# A minibinder against a DUF4410 domain-containing protein

The binder covers a short helix and its neighboring loops on a DUF4410 domain-containing protein from Pseudomonadota, meeting them with a four-stranded sheet.

Target sequence: MRIRYLLAGAAVFAFAAPAWAQSTPVSFSAEFQTSLEEDLGVREGEVLRTAVTEAIAHELGQRGISSQGLSIDVTIVDAEPNRPTMQQLFDEPSLDSSSISIGGAELRAVLHNASGQTSEVTHRRYNHSLADLNGPASTWTEARRAIRQFAVKVADAYVATPR

Starting binder, 89 residues: QYNLSPFNEVSVRAIIKKIGLKIKEVMVKNENGIVVIAIELKKEDVSEKKKEQIIEEFEKLGKKIHPKVKVKVKFFPDGDDIFVRVVVR

Folding the sequences together gives this model.
Amino acid sequence: MRIRYLLAGAAVFAFAAPAWAQSTPVSFSAEFQTSLEEDLGVREGEVLRTAVTEAIAHELGQRGISSQGLSIDVTIVDAEPNRPTMQQLFDEPSLDSSSISIGGAELRAVLHNASGQTSEVTHRRYNHSLADLNGPASTWTEARRAIRQFAVKVADAYVATPR
Amino acid sequence: QYNLSPFNEVSVRAIIKKIGLKIKEVMVKNENGIVVIAIELKKEDVSEKKKEQIIEEFEKLGKKIHPKVKVKVKFFPDGDDIFVRVVVR
């Protein structure tokens, strides 16, 4: 029997149909969902989902864009922490949060305007090396930076899209 | 070696509530004679005095079992949160 999980990280956004940005659905790729469940901890998914929705709302608000009639379906394709998550600290008692790793994220959005047109935004940002981290790193420092840059792209794409 | 069952989720939640802190998340496992506890708290709620209280209460629970029970408490700040890890053996 071939059970094709049609939602292999790419189709999950089809579930959400909100009328404005506050209900912007955020889904995870199959690979990232697996890493949340098996390594990072499922609670980190909610942390990153909130970061995405808040960043997009902020950038739209900065441009005076009404959320009415806008639908944004986001997929977090991947995210890597700069410091251990709570789940990782729990799973490995000898692990020290002074350990710093290359982090970042990869994100994709599909924007649906009121006329039914769509556009796609992708963004990928990771540290090149540990020397790229300035100041105190948190669990999601570079991923949060990637998310902020992504939100700028999403808002710019909306402004640039013909109505 | 020691019966570490007093380090369970119910007792952990009770300790943190007694200190006056709100738990966002807690995990407890007891495996191979070692207990690991992870607690998520809001960083703004956890002063240095509260950290001392957390250490004191978990150490007191360990001593209640036996004076040789070792309790190690570490704090891991992370943005607006702080994680507490307690290792008991």

Every structure here is predicted, and each effect comes from comparing modelled interfaces rather than from measurement. Residues belong to the binder unless marked as the target's. The starting design is the first lead.

## The sheet face and its surroundings

Lys29 and Ala38 touch target Phe90, Phe76 touches target Leu89, and Arg85 hydrogen-bonds to the target backbone. Does the candidate with K29E, A38G, F76Y and R85I lose affinity?

Yes, a large loss is predicted, and the lead stays. No reliable pose emerges, so no single change can be blamed.

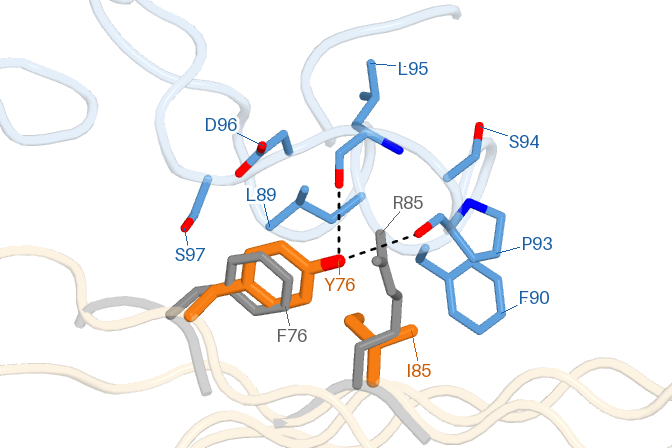
F76Y and R85I near target Leu89, Pro93 and Leu95, with old side chains gray, new ones orange and target residues blue. The close-ups each come from a single predicted structure, whose polar contacts are dashed; the description keeps to bonds found in a majority of the models.

Are V10K and K72E, at helix and third-strand positions without steady target contact, likely to make the binder stickier?

Yes, it is predicted to be stickier and becomes the current lead. Neither new side chain steadily touches the target, so contacts do not explain the gain.

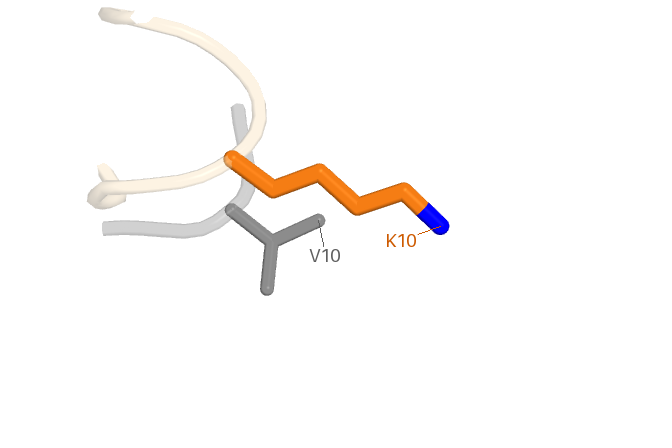
V10K, with no target residue close enough to draw.

Val36, on the second strand, rests against target Phe90. Is the V36M candidate a stronger binder than the current lead, or a weaker one?

Neither; predicted binding is about equal, and valine stays. Methionine reaches target Pro93 as well, apparently to little benefit.

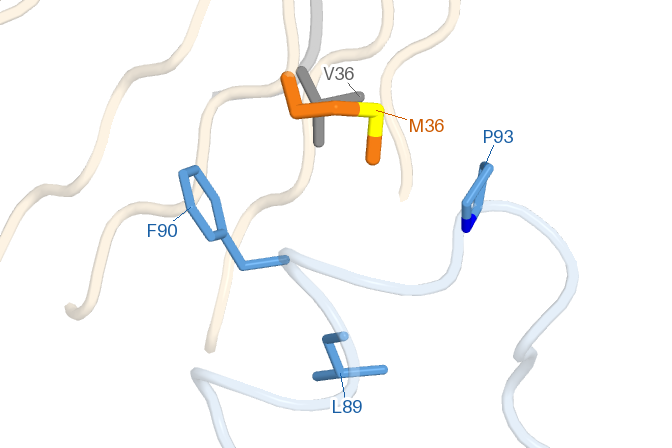
V36M beside target Leu89, Phe90 and Pro93.

## The fourth strand

Phe83 lies against target Met86. Is F83D expected to increase affinity?

No; a decrease is expected. Aspartate still touches that methionine, but a small charged group is probably a poor substitute for a nonpolar ring there.

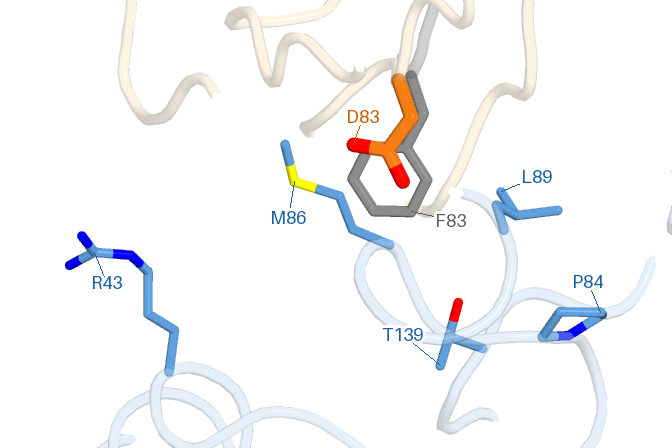
F83D near target Met86 and Leu89.

Arg85 hydrogen-bonds to the backbone of target Pro93 and Leu95. With R85F, would you call the binder stronger or weaker?

Weaker, by prediction. The ring settles against target Met86, Leu89 and Phe90 but cannot donate hydrogen bonds. Its packing, even with a new salt bridge from Asp81 to target Arg43, seems not to repay their loss.

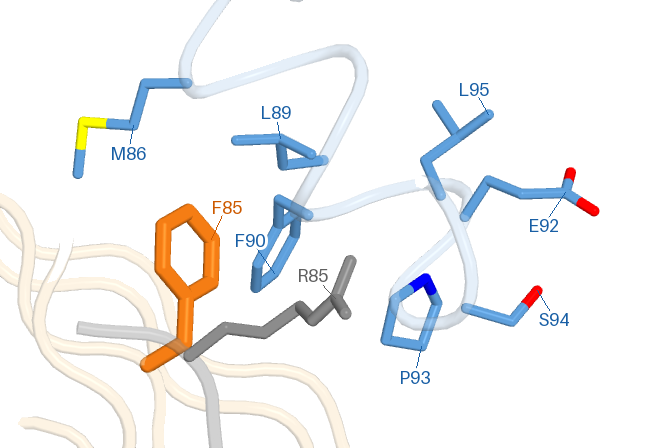
R85F among target Leu89, Phe90, Pro93 and Leu95.

## Along the target helix

Val28, on the first strand, only grazes target Phe90. Does the V28D candidate lose affinity?

Yes, predicted affinity falls sharply, and the binder cannot be placed with confidence. Strand side chains alternate direction, so this one probably faces the binder's core, where a charge could upset the fold.

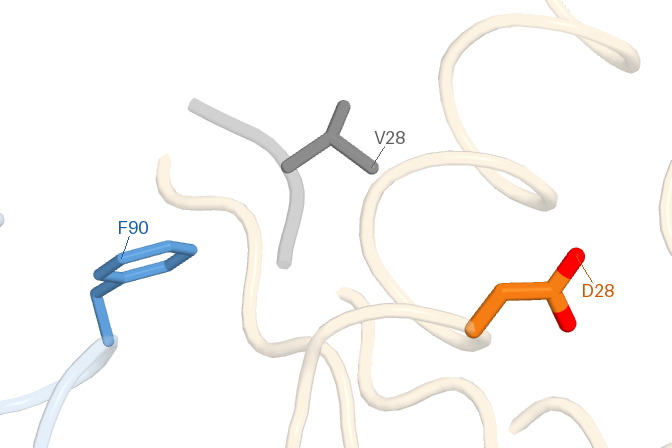
V28D laid onto the current lead's pose, near target Phe90.

Val36 touches target Phe90, Glu40 pairs with target Arg43, Arg85 holds the target backbone, and Val87 brushes target Pro93. Are V36L, E40Y, R85Q and V87W likely to make the binder stickier?

No, it is predicted to be far less sticky. The pose is uncertain; removing both charged anchors is a plausible cause, though the changes cannot be separated.

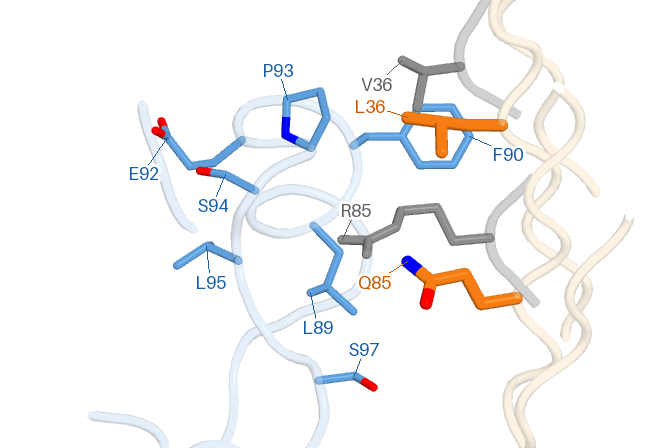
R85Q and V36L near target Phe90, Pro93 and Leu95.

Phe76 covers target Leu89 and Asp96, and Phe83 covers target Met86. Which better describes the candidate with F76V and F83L, stronger or weaker?

Weaker, as modelled. Val76 touches only target Ser97, while Leu83 meets target Met86 and Leu89. The smaller side chains probably fill this space less well than the rings.

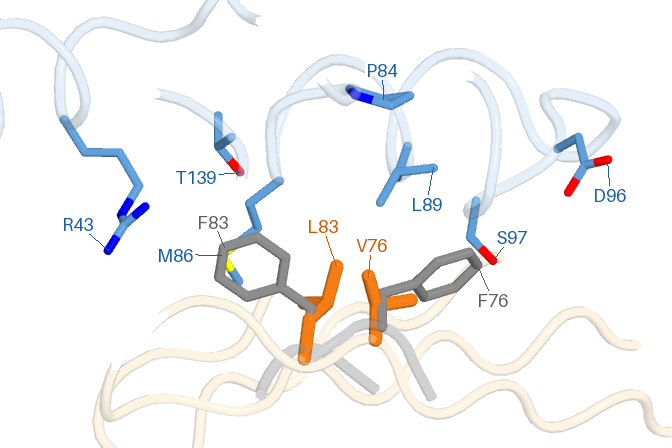
F76V and F83L near target Met86, Leu89, Asp96 and Ser97.

Met27, on the first strand, spans target Met86, Gln87 and Phe90. Is M27I expected to increase affinity?

No; a large decrease is expected, with no dependable pose. Isoleucine is also nonpolar, so shape is the likely problem: its short, branched side chain may not follow the helix as flexible methionine can.

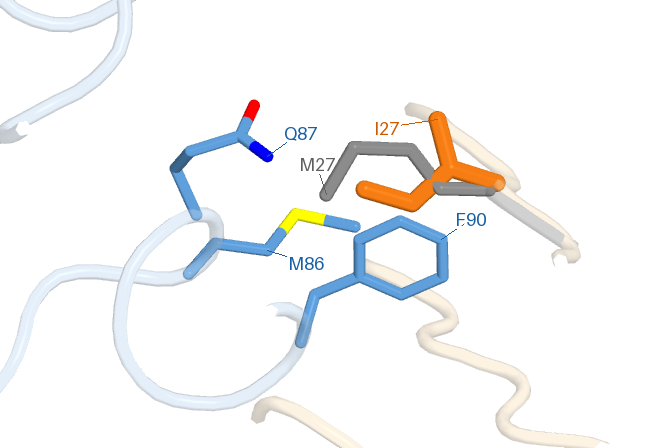
M27I laid onto the current lead's pose, beside target Met86, Gln87 and Phe90.

Ala38, on the second strand, faces target Met86 and Phe90. If A38V were made, would the binder be stronger or weaker?

Stronger, by prediction, and this candidate becomes the current lead. Valine keeps both contacts and adds target Leu89. It probably fills a small nonpolar gap, and it also suits a strand.

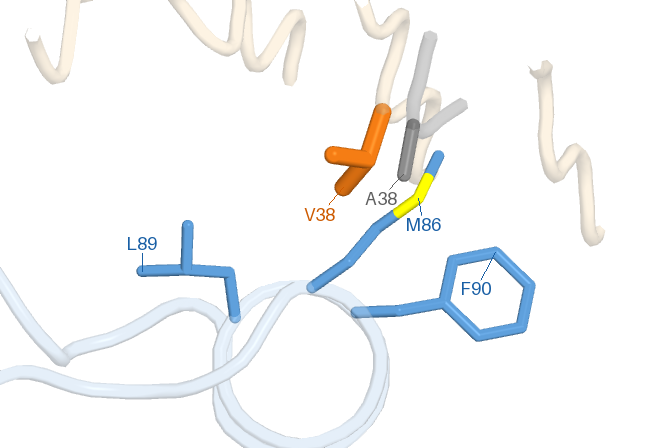
A38V facing target Met86, Leu89 and Phe90.

Lys29 leans on target Phe90 and bonds to its backbone, while Val38 sits among target Met86, Leu89 and Phe90. Does the candidate with K29I and V38Y lose affinity?

Yes, the computed loss is large, and no convincing complex forms. Tyrosine may be too bulky for this spot, and isoleucine cannot make lysine's hydrogen bond; either could matter.

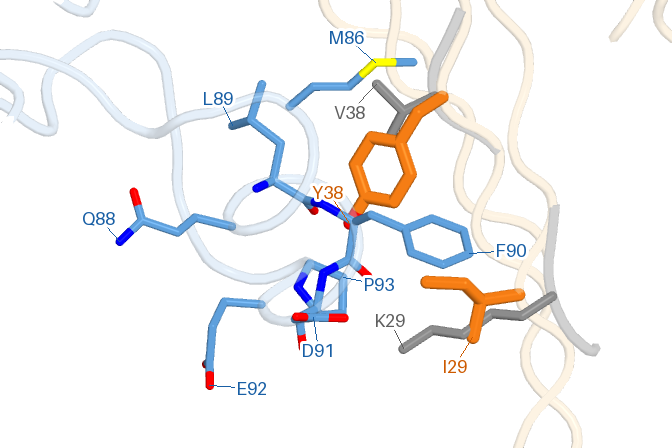
V38Y and K29I laid onto the current lead's pose, near target Met86, Leu89 and Phe90.

## The rim and the target loops

Glu25 pairs with target Arg43, Phe76 covers target Leu89, Asp78 hydrogen-bonds to target Thr139, and Val87 skims target Pro93. Are E25K, F76D, D78E and V87L likely to make the binder stickier?

No, much weaker binding is predicted. Without a trustworthy pose the cause is uncertain, but lysine could repel the target arginine, and Asp76 gives up a nonpolar ring.

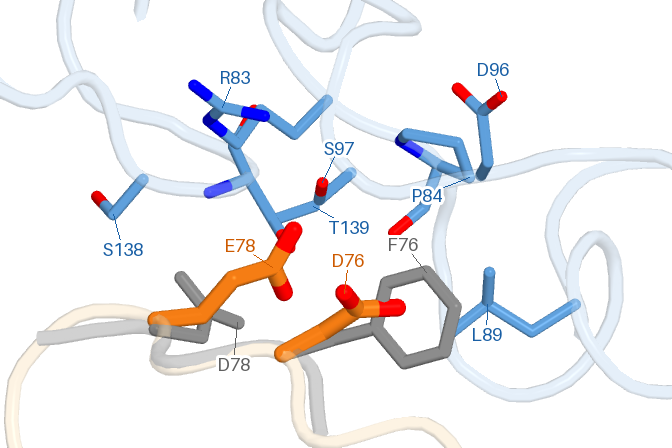
F76D and D78E laid onto the current lead's pose, near target Leu89, Asp96 and Thr139.

Glu25 meets target Arg43, Val36 and Val38 touch target Phe90, and Phe76 touches target Leu89. Is the candidate with E25D, V36R, V38L and F76V better described as stronger or weaker?

Far weaker, as modelled. Asp25 keeps the salt bridge, Leu38 keeps its partners, and Arg36 bonds to the backbone of target Phe90. However, Lys29 loses its bond to that backbone, Glu40 loses its salt bridge, and Val76 misses target Leu89. These losses may add up.

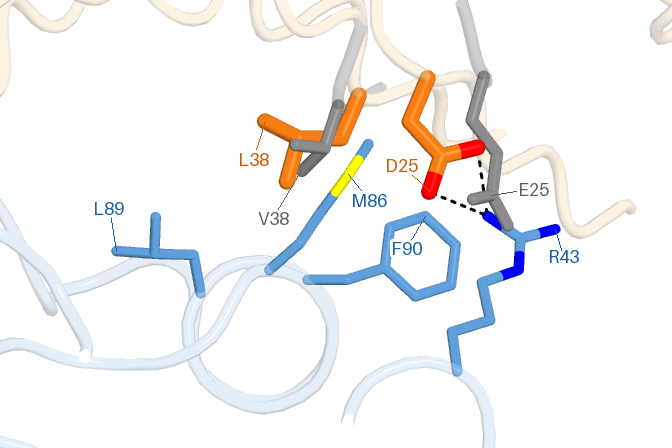
V38L and E25D near target Arg43, Met86, Leu89 and Phe90.

Phe83 now touches target Met86 and Leu89. Is F83W expected to increase affinity?

No; little difference is expected, and the current lead stays. Tryptophan adds target Thr85 while Val38 loses target Leu89, perhaps an even trade.

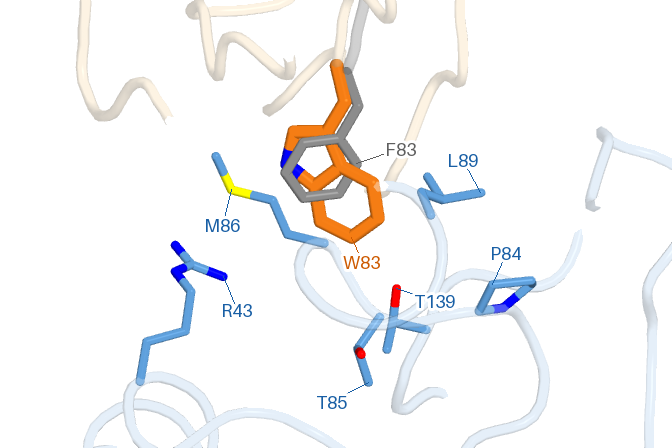
F83W beside target Thr85, Met86 and Leu89.

Loop residues Gln1 and Asn32 lack steady target contacts, Asp78 meets target Ser138 and Thr139, and Phe83 covers target Met86 and Leu89. With Q1S, N32G, D78T and F83W, would you call the binder stronger or weaker?

Stronger, by prediction, and all four changes enter the current lead. Thr78 keeps the hydrogen bonds to target Thr139, and Trp83 reaches both that residue and target Thr85. Since F83W alone makes little difference, the other changes seem needed: threonine may accommodate the larger ring, or the loop changes may help indirectly.

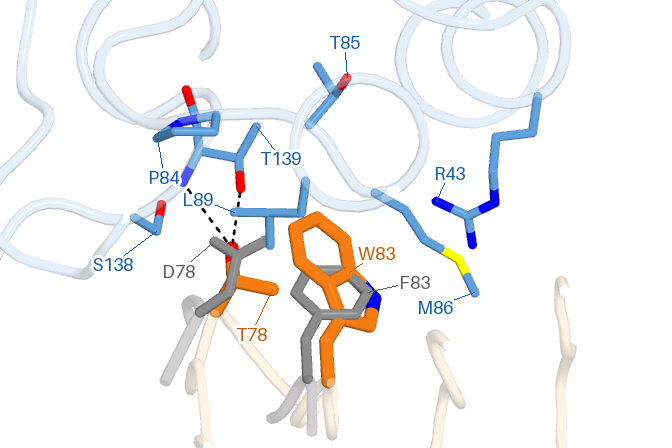
F83W and D78T near target Thr85, Met86, Leu89 and Thr139.

Glu25 pairs with target Arg43, Ile39 and Gly79 graze target Met86 and Ser138 respectively, and Arg85 bonds to the target backbone. Does the candidate with E25I, I39V, G79A and R85A lose affinity?

Yes, a large loss is predicted. Val39 and Ala79 remain marginal contacts, but Ile25 cannot form the salt bridge, Ala85 loses the backbone bonds, and Thr78 and Trp83 let go of target Thr139. The missing polar anchors are a likely cause, though no change is isolated.

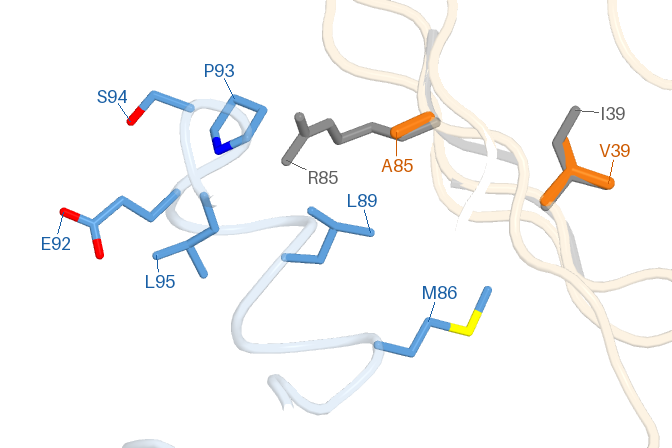
R85A and I39V near target Met86, Leu89, Pro93 and Leu95.

## The whole interface

The best design carries Q1S, V10K, N32G, A38V, K72E, D78T and F83W. It is predicted to bind far better than the start, with a confidently modelled interface.

Its sequence: SYNLSPFNEKSVRAIIKKIGLKIKEVMVKNEGGIVVIVIELKKEDVSEKKKEQIIEEFEKLGKKIHPKVKVEVKFFPTGDDIWVRVVVR

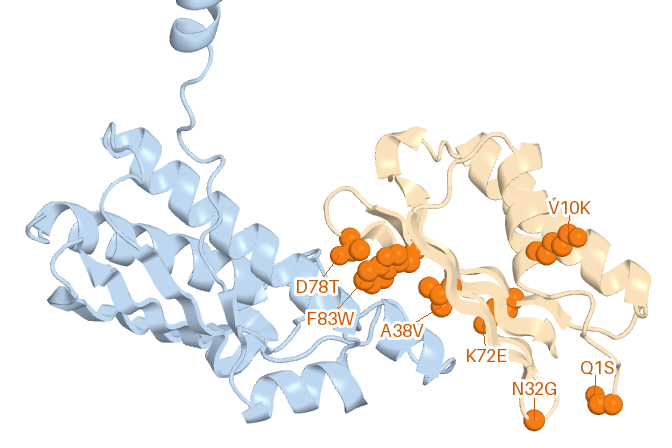
The final complex, with the target pale blue, the binder pale orange and side chains that differ from the start as orange spheres.

What does this target want from a binder?

The predictions favor a closely fitted nonpolar patch over target Met86, Leu89 and Phe90: flexible methionine at binder position 27, compact valine at 38, valine or methionine at 36, and aromatic rings at 76 and 83. Around it they favor polar anchors, with Arg85 holding the backbone of target Pro93 and Leu95. Less directly tested are Glu25 and Glu40 facing target Arg43, Lys29 bonding to target Phe90, and Thr78 bonding to target Thr139.

They disfavor isoleucine at 27, aspartate at 28 or 83, shrinking both rings together, and trading the hydrogen bonds of Arg85 for nonpolar bulk.